The target is a peptidylprolyl isomerase from Cyanophyceae, or possibly one domain of it.

Target sequence: MVNKSGTSVTNDEIVSFLKEQLQYKEFCQKILSQRAIHRAVQEREITVTSDEIQAEADRQRLVRRLEKASDTLAWLTDQRISPDDWEAGIQQGILAKKLAETLFASEVEKYFAQNRLDYEQVLLYQIIVPYERLARELFYQIEEEEISFYHAAHLYDIEKKRRELCGYEGQLNRRHLKADIAALVFGATPGEIIGPHQTDLGYHLFKVEEFIPAELTEEYSQKIIQKLFKEWLVSEVNYLLHNASSL

Starting minibinder sequence: SVEEDMKAFFNTLLPEIDELLKEKTPDEVLRKMAKKYSIKMNKEEKKEFFKLLMGYLYGDDDF

The predicted pose of the binder on its target:
């Protein structure tokens, strides 16, 4: 039987490669995170059923279009993992999700209330032009109803993409706007023309169509849970690393 | 094509646009139509939709 040594990769080779790529610490921290999760899951008697594991396996097969059992086995072989390795990863994922919900679901409303501004949205249009004089001229022409805001955006915006959309930006989150722009936009009255405001991109005119109040959705709840869980994991790993250096 | 499909779809919207224009400015109609329909569109559909809206509401050609 011919040895496959030419394509075989040893554990030591993998570890050496990770160190050479400056990735070794990252994977050590991931393993410590798994240990922290495992301990917390055991302490709280959190479990996963075979039905839950099967449902997640089926979801993953669907996403990857693995229609036959042979397709799944070929995929696992290509990944260089066993069915048991795959199941263990599914189980760990479900337990981590359950733990995150157990620890932080009750904290979601408090976090949302404390950070409400981050979840505010605006339906926004803008024009960016390269010259202050042009921005001021457009501002006055729009205010005097000599040209519509949207037509001006179509004709004069420096960026083809915004011209094609007549200045339409859609729904934008406060947290993803630069602070100076957020202050101007969220301080305005809908319909008001804001600007000119200078940035590295040029001179901006803004028009708010509508403010969208911050509402706690299931999507935001899950994002908050995951944010708090990630922060908890960082703290747990740091504790383990500190105590390991003592031991 | 996306262009042909969007033109056909846009033509189905013309009665709605014309009805809105009886009481609303072109700017108001543009905002309402963008809000109502553009969220359902991918990037290429959205681009074509705004092109058709601009042409119909303002009657302009960019030279």
């Amino acid at each position: 039987m011919v040895n496959k040594s030419g394509t075989s990769v040893t554990n030591d080779e993998i570890v050496s490669f990770l160190k050479e790529q400056l990735q070794y610490k990252e994977f050590c921290q991931k393993i410590l995170s798994q240990r922290a999760i495992h301990r917390a899951v055991q302490e709280r008697e959190i479990t996963v059923t075979s039905d839950e594991i099967q449902a997640e396996a089926d979801r993953q097969r669907l996403v990857r279009r693995l229609e036959k059992a042979s397709d799944t086995l070929a995929w696992l072989t290509d990944q260089r993992i066993s069915p048991d390795d795959w199941e263990a990863g599914i189980q760990q994922g479900i337990l981590a999700k359950k733990l995150a919900e157990t620890l932080f679901a009750s904290e979601v409303e408090k976090y949302f209330a404390q950070n409400r501004l981050d979840y505010e949205q605006v339906l926004l249009y803008q024009i960016i032009v390269p010259y202050e004089r042009l921005a001021r001229e457009l501002f006055y022409q729009i205010e005097e109803e000599e040209i519509s805001f949207y037509h001006a955006a179509h004709l004069y915006d420096i960026e083809k993409k915004r011209r094609e959309l007549c200045g339409y930006e859609g729904q934008l989150n406060r947290r993803h706007l630069k602070a100076d722009i957020a202050a101007l936009v969220f301080g305005a009255t809908p319909g008001e023309i804001i600007g000119p405001h200078q940035t590295d991109l040029g001179y901006h005119l803004f028009k708010v169509e509508e403010f969208i109040p911050a509402e706690l959705t299931e999507e935001y709840s899950q994002k908050i849970i995951q944010k708090l869980f990630k922060e908890w994991l960082v703290s747990e790993v740091n504790y383990l690393l500190h105590n390991a250096s003592s031991l | 094509s996306v262009e042909e499909d969007m033109k056909a779809f846009f033509n189905t919207l013309l009665p709605e646009i014309d009805e809105l224009l009886k009481e609303k400015t072109p700017d108001e109609v543009l905002r309402k139509m963008a809000k109502k329909y553009s969220i359902k569109m991918n990037k290429e559909e959205k681009k074509e939709f705004f092109k058709l809206l601009m042409g119909y509401l303002y009657g302009d050609d960019d030279f």

Every structure and every effect on binding described here comes from computation rather than measurement.

The first mutant carries S38→V, in helix 2 of the binder. The starting design cannot be placed reliably on the target, so the serine has no contacts to assign. The predicted effect is positive, and this mutant becomes the reference, the best design so far, on which further mutations are built and against which they are judged. V38 rests against target Y168, suggesting that a small nonpolar side chain suits this aromatic ring better than a hydroxyl does.

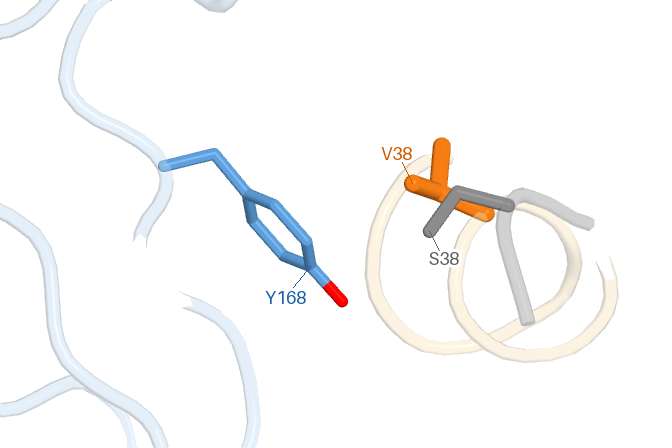
S38→V beside target Y168, with the old side chain in gray, the new one in orange and the target in blue. Here and below, any dashes link polar atoms that lie close in one sampled model; the text counts only contacts that most of the models share.

K35→M, also in helix 2, replaces a lysine that lies against target L123 and forms a salt bridge with target E210. The mutant scores far below the reference, and K35 stays. No dependable binding arrangement emerges. Methionine cannot form the salt bridge, which may contribute, but the cause remains uncertain.

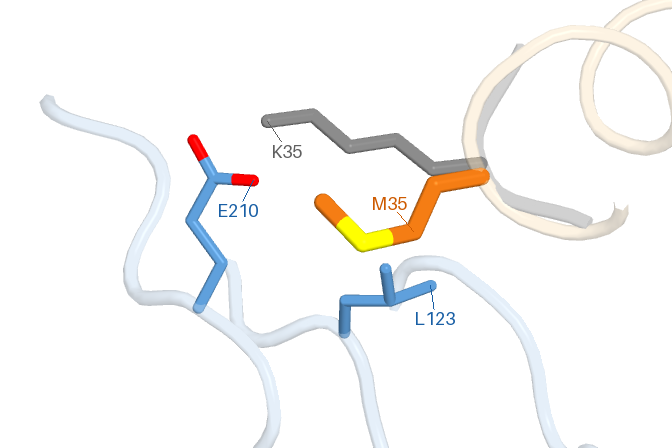
K35→M with target L123 and E210.

In helix 3, M54→Q changes a methionine that touches target H151 and C166. The mutation is predicted to be very damaging and is dropped. The binder's placement becomes uncertain. Glutamine is similar in length to methionine, so the likely difficulty is its polar amide, which is costly to bury without hydrogen-bond partners.

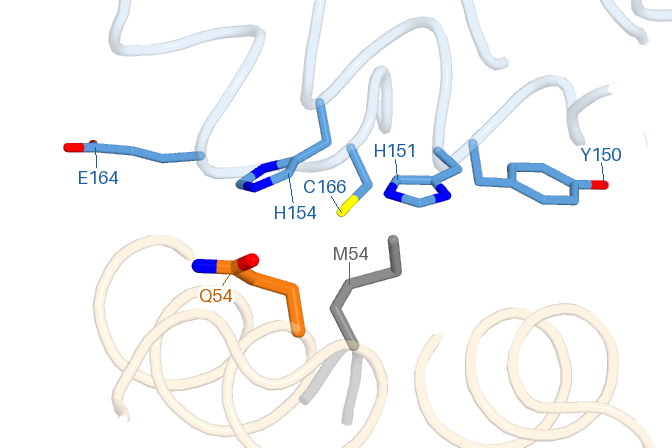
M54→Q among target Y150, H151, H154, E164 and C166.

R31→P + F63→Q alters both helix 2 and the binder's tail. R31 contacts target Y150 and makes a salt bridge with target E209, but also sits near the positive charge of target K207; F63 touches target H154. The modelled interface improves greatly, and both mutations enter the reference. P31 fits against target Y125, Y150 and E209, while Q63 finds no lasting partner. Binder D27 loses its hydrogen bond to target S148 and its contact with Y150, and binder I39 leaves target Q171. Proline's compact ring may suit the tyrosines while removing the repulsion, although this mutant alone cannot apportion the credit.

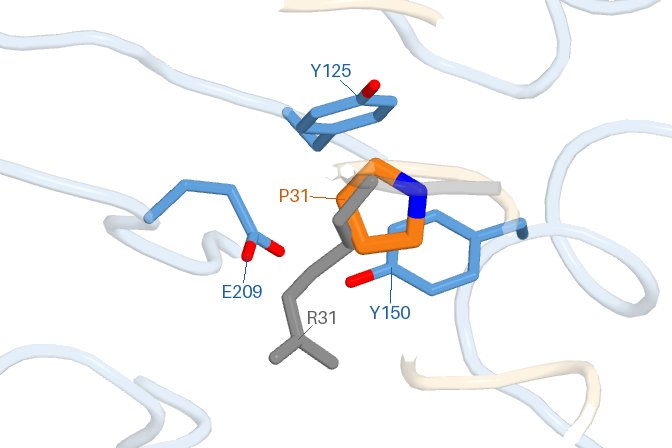
R31→P with target Y125, Y150 and E209.

D60→I replaces an aspartate in the tail loop that has no consistent contact with the target. This mutant scores above the reference and takes its place. I60 lies against target H151, while binder M54 loses contact with target Y150. A branched hydrocarbon probably covers the histidine ring more readily than a strongly hydrated carboxylate can.

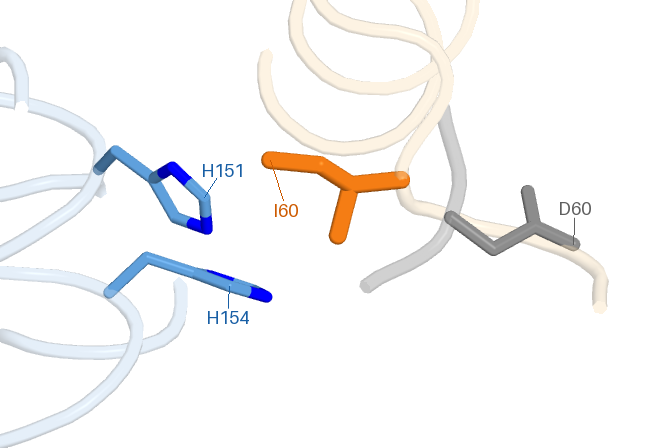
D60→I near target H151 and H154.

F50→L changes a helix 3 phenylalanine nestled against target L165, C166 and Y168. The predicted effect is strongly negative, so F50 is retained. Leucine still reaches L165 and Y168 but misses C166. Contacts return between binder I39 and target Q171 and between binder M54 and target Y150, yet these apparently cannot make up for the loss of a broad, flat ring.

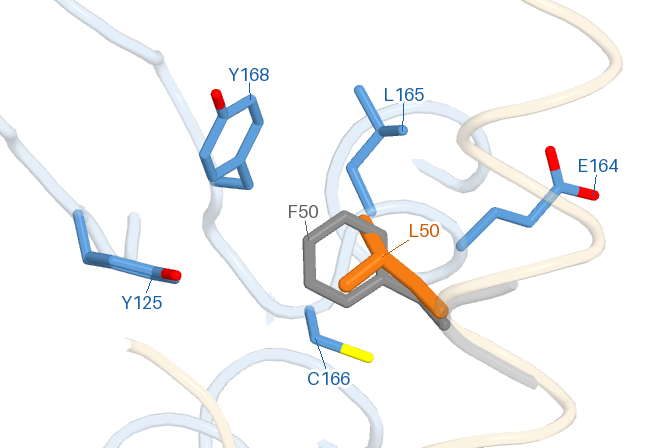
F50→L with target Y125, E164, L165, C166 and Y168.

Q63→F restores the original terminal residue in place of a glutamine that makes no regular contact. The change is predicted to be tolerated, without gain, and the reference keeps Q63. F63 touches target H154 and C166, and binder M54 regains target Y150. Since position 63 makes so little difference here, the earlier double mutant probably owes its advantage to P31.

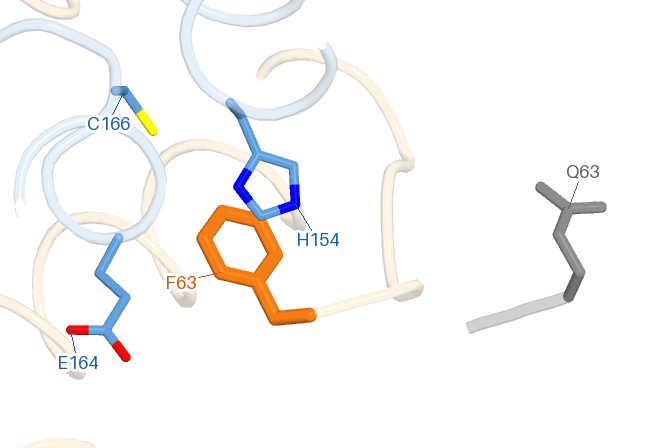
Q63→F near target H154, E164 and C166, with the old binder overlaid on the new pose.

K35→E reverses the charge of the lysine that contacts target L123 and pairs with target E210. The modelled interface deteriorates, and the lysine is kept. E35 still touches L123 but puts a negative charge beside E210, a plausible penalty. Charge cannot be the whole explanation, however, because neutral methionine fares worse at this position than glutamate does.

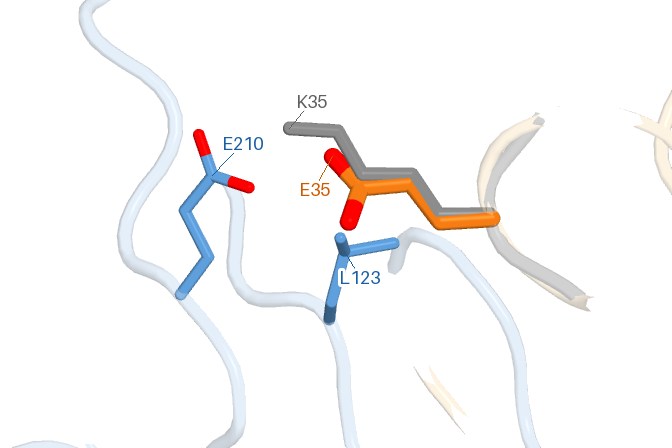
K35→E beside target L123 and E210.

P31→K puts a long, charged side chain where proline meets target Y125, Y150 and E209. The mutant scores far below the reference and is set aside. K31 forms a salt bridge with E209 but touches neither tyrosine. Binder D27 recovers its contacts with target S148 and Y150, and binder M54 shifts from target H151 to H154. Both lysine and arginine pair with E209, so compact packing against the tyrosines seems to matter more here than an ion pair.

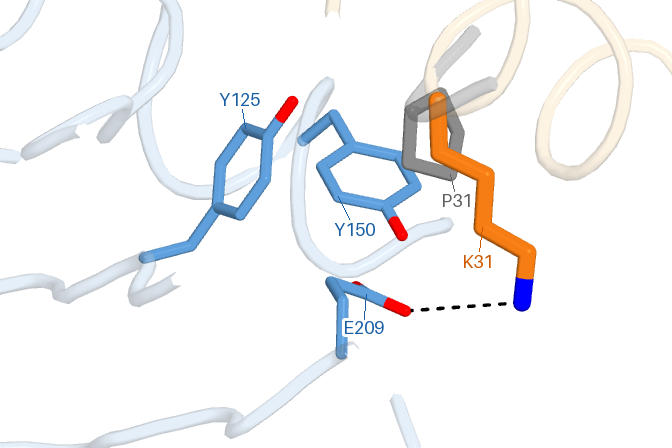
P31→K with target Y125, Y150 and E209.

In helix 3, K47→A trims a lysine that lies along target E164 and forms a salt bridge with it. The predicted effect is neutral, and the reference is unchanged. Alanine only grazes target E164 and L165; binder M54 gains target H154, and binder L30 loses target Y125. The salt bridge appears dispensable, as ion pairs exposed to water often are.

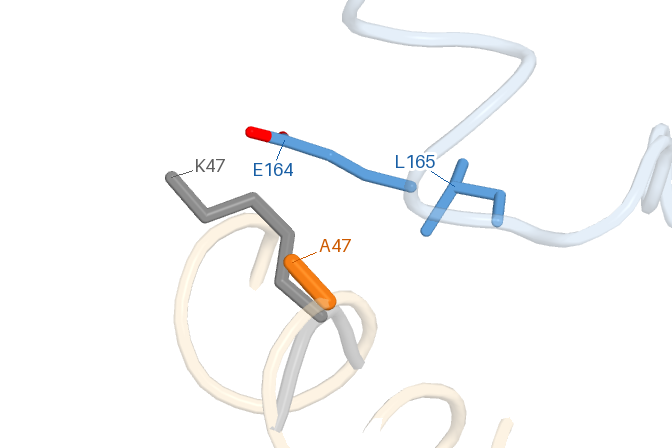
K47→A next to target E164 and L165.

L30→K + F50→L involves both contacting helices. L30, in helix 2, leans on target Y125 and Y150, and F50 on target L165, C166 and Y168. Together the mutations are predicted to be severely damaging, and neither is kept. The model yields no trustworthy placement. A charge may be unwelcome against the tyrosines, but F50→L is very costly by itself, so the share due to L30→K is unknown.

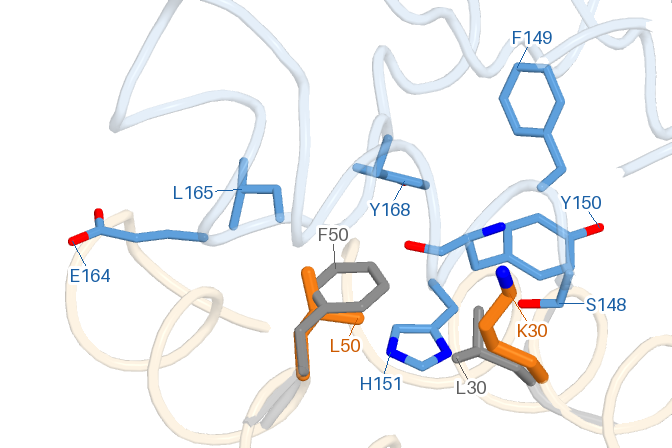
L30→K + F50→L overlaid on the earlier design's pose, with target S148, F149, Y150, H151, E164, L165 and Y168.

F50→H substitutes a smaller, polar ring for the phenyl group against target L165, C166 and Y168. The modelled interface deteriorates sharply, and F50 stays. Histidine touches the same residues, while binder D27 gains target Y150 and binder M54 loses target H151. Reaching the same neighbours is evidently not enough, and the site probably needs a nonpolar ring.

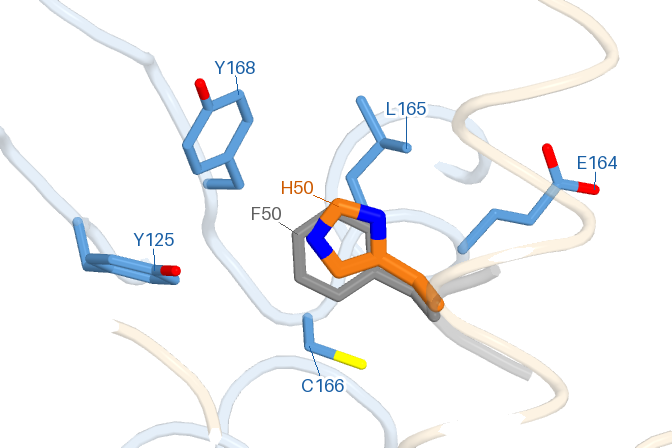
F50→H among target Y125, E164, L165, C166 and Y168.

K47→Y exchanges the lysine paired with target E164 for an aromatic residue. The predicted effect is strongly negative, and the mutation is discarded. Tyrosine remains against E164 without a salt bridge. Because alanine gives up that bridge harmlessly, the rigid bulk of the ring is the likelier problem, though the contacts do not establish this.

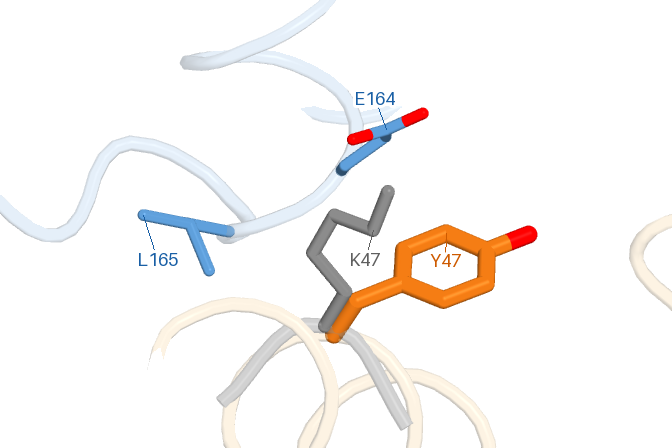
K47→Y next to target E164 and L165.

F50→R brings a positive charge to the position that packs against target L165, C166 and Y168. Scoring far below the reference, this mutant is not carried forward. It has no well-defined position on the target, consistent with the cost of burying a charge in a largely nonpolar patch.

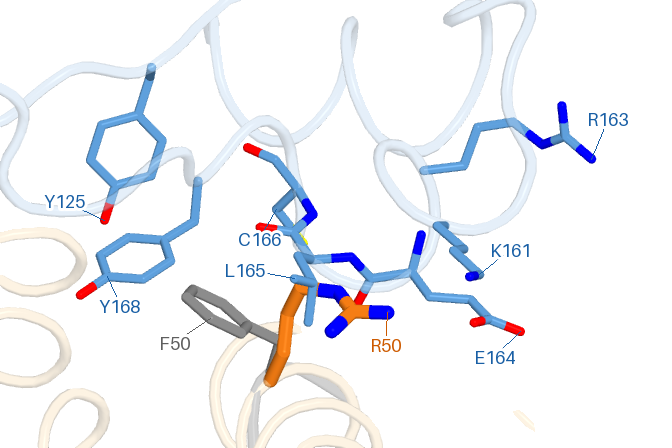
F50→R overlaid on the earlier design's pose, with target Y125, K161, R163, E164, L165, C166 and Y168.

G55→R adds a long side chain at a helix 3 position with no persistent target contact. The mutation is predicted to be tolerated but brings no advantage, so glycine remains. Arginine likewise finds no regular partner, presumably because it points away from the interface.

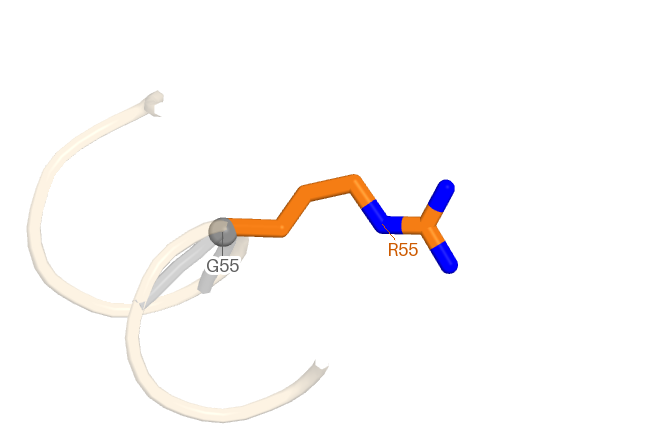
G55→R, with no target residue near enough to be drawn.

Further along helix 3, Y58→M replaces a tyrosine resting on target S148. The mutant scores about level with the reference, which keeps Y58. Methionine preserves the S148 contact, although binder L30 loses target Y125. Neither the ring nor the hydroxyl seems essential at position 58.

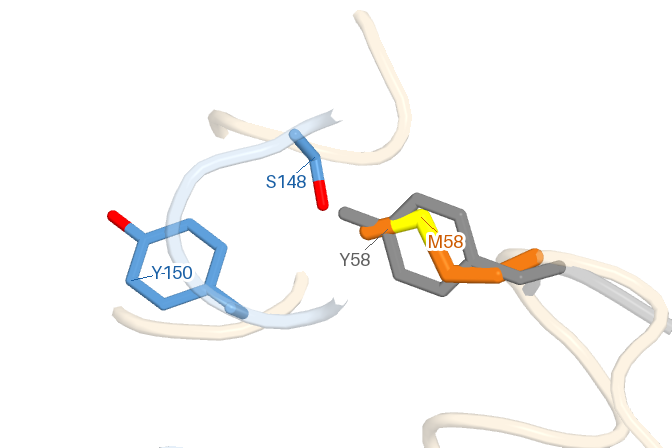
Y58→M near target S148 and Y150.

M54→S shortens the side chain that spans target H151 and C166. The modelled interface deteriorates greatly, and M54 is retained. Serine only brushes C166. Binder Y58 gains a hydrogen bond to target S148 and a contact with H151, and binder I60 reaches target H154, but these do not compensate. Taken with the glutamine mutant, this suggests a need for nonpolar character, probably with enough length to reach the target.

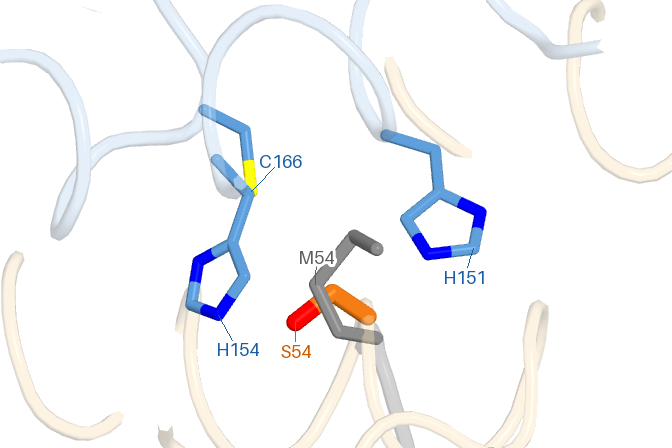
M54→S with target H151, H154 and C166.

I39→P changes a helix 2 isoleucine that has no stable target contact in the reference. The mutation is predicted to be advantageous and is adopted. P39 makes only glancing contact with target Y168, too little to explain the gain. Proline may instead favor a useful backbone shape next to binder V38.

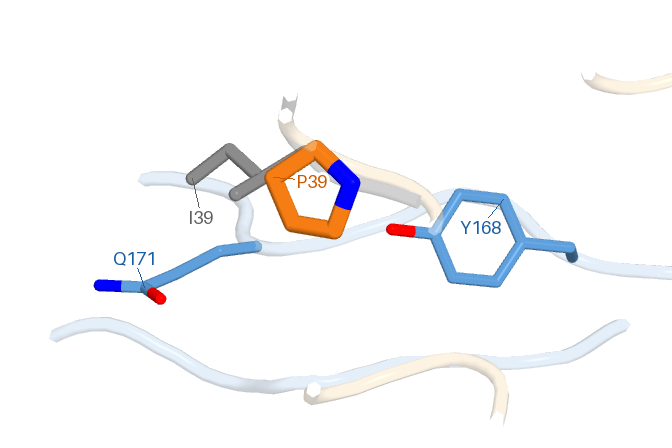
I39→P near target Y168 and Q171.

The best design overall carries R31→P + S38→V + I39→P + D60→I + F63→Q. It scores far above the starting design, and its interface is predicted with confidence.

Final sequence: SVEEDMKAFFNTLLPEIDELLKEKTPDEVLPKMAKKYVPKMNKEEKKEFFKLLMGYLYGIDDQ

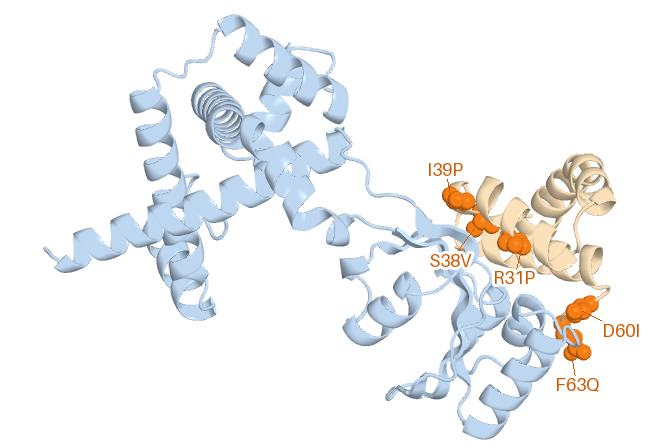
The final complex, with the target in pale blue, the binder in pale orange and the side chains that differ from the start as orange spheres.

The predictions favor a binder that covers this target's aromatic and nonpolar surface with closely fitting side chains. On helix 2, binder L30 and a compact P31 meet target Y125 and Y150, while the small nonpolar A34 and V38 meet target Y168. On helix 3, position 50 needs a large nonpolar ring against target L165, C166 and Y168, and position 54 a long nonpolar chain against target H151 and C166. A hydrophobic residue at binder position 60 adds to the cover of H151, and proline is preferred at 39 despite scant contact.

Charge is favored more selectively. Lysine is the best residue tried at binder position 35, opposite target E210, whereas the salt bridge from binder K47 is dispensable. Binder positions 55, 58 and 63 accept the alternatives tried. The predictions argue against smaller or polar replacements for F50, polar residues at 54, a bulky ring at 47, and trading the close packing of P31 for a salt bridge.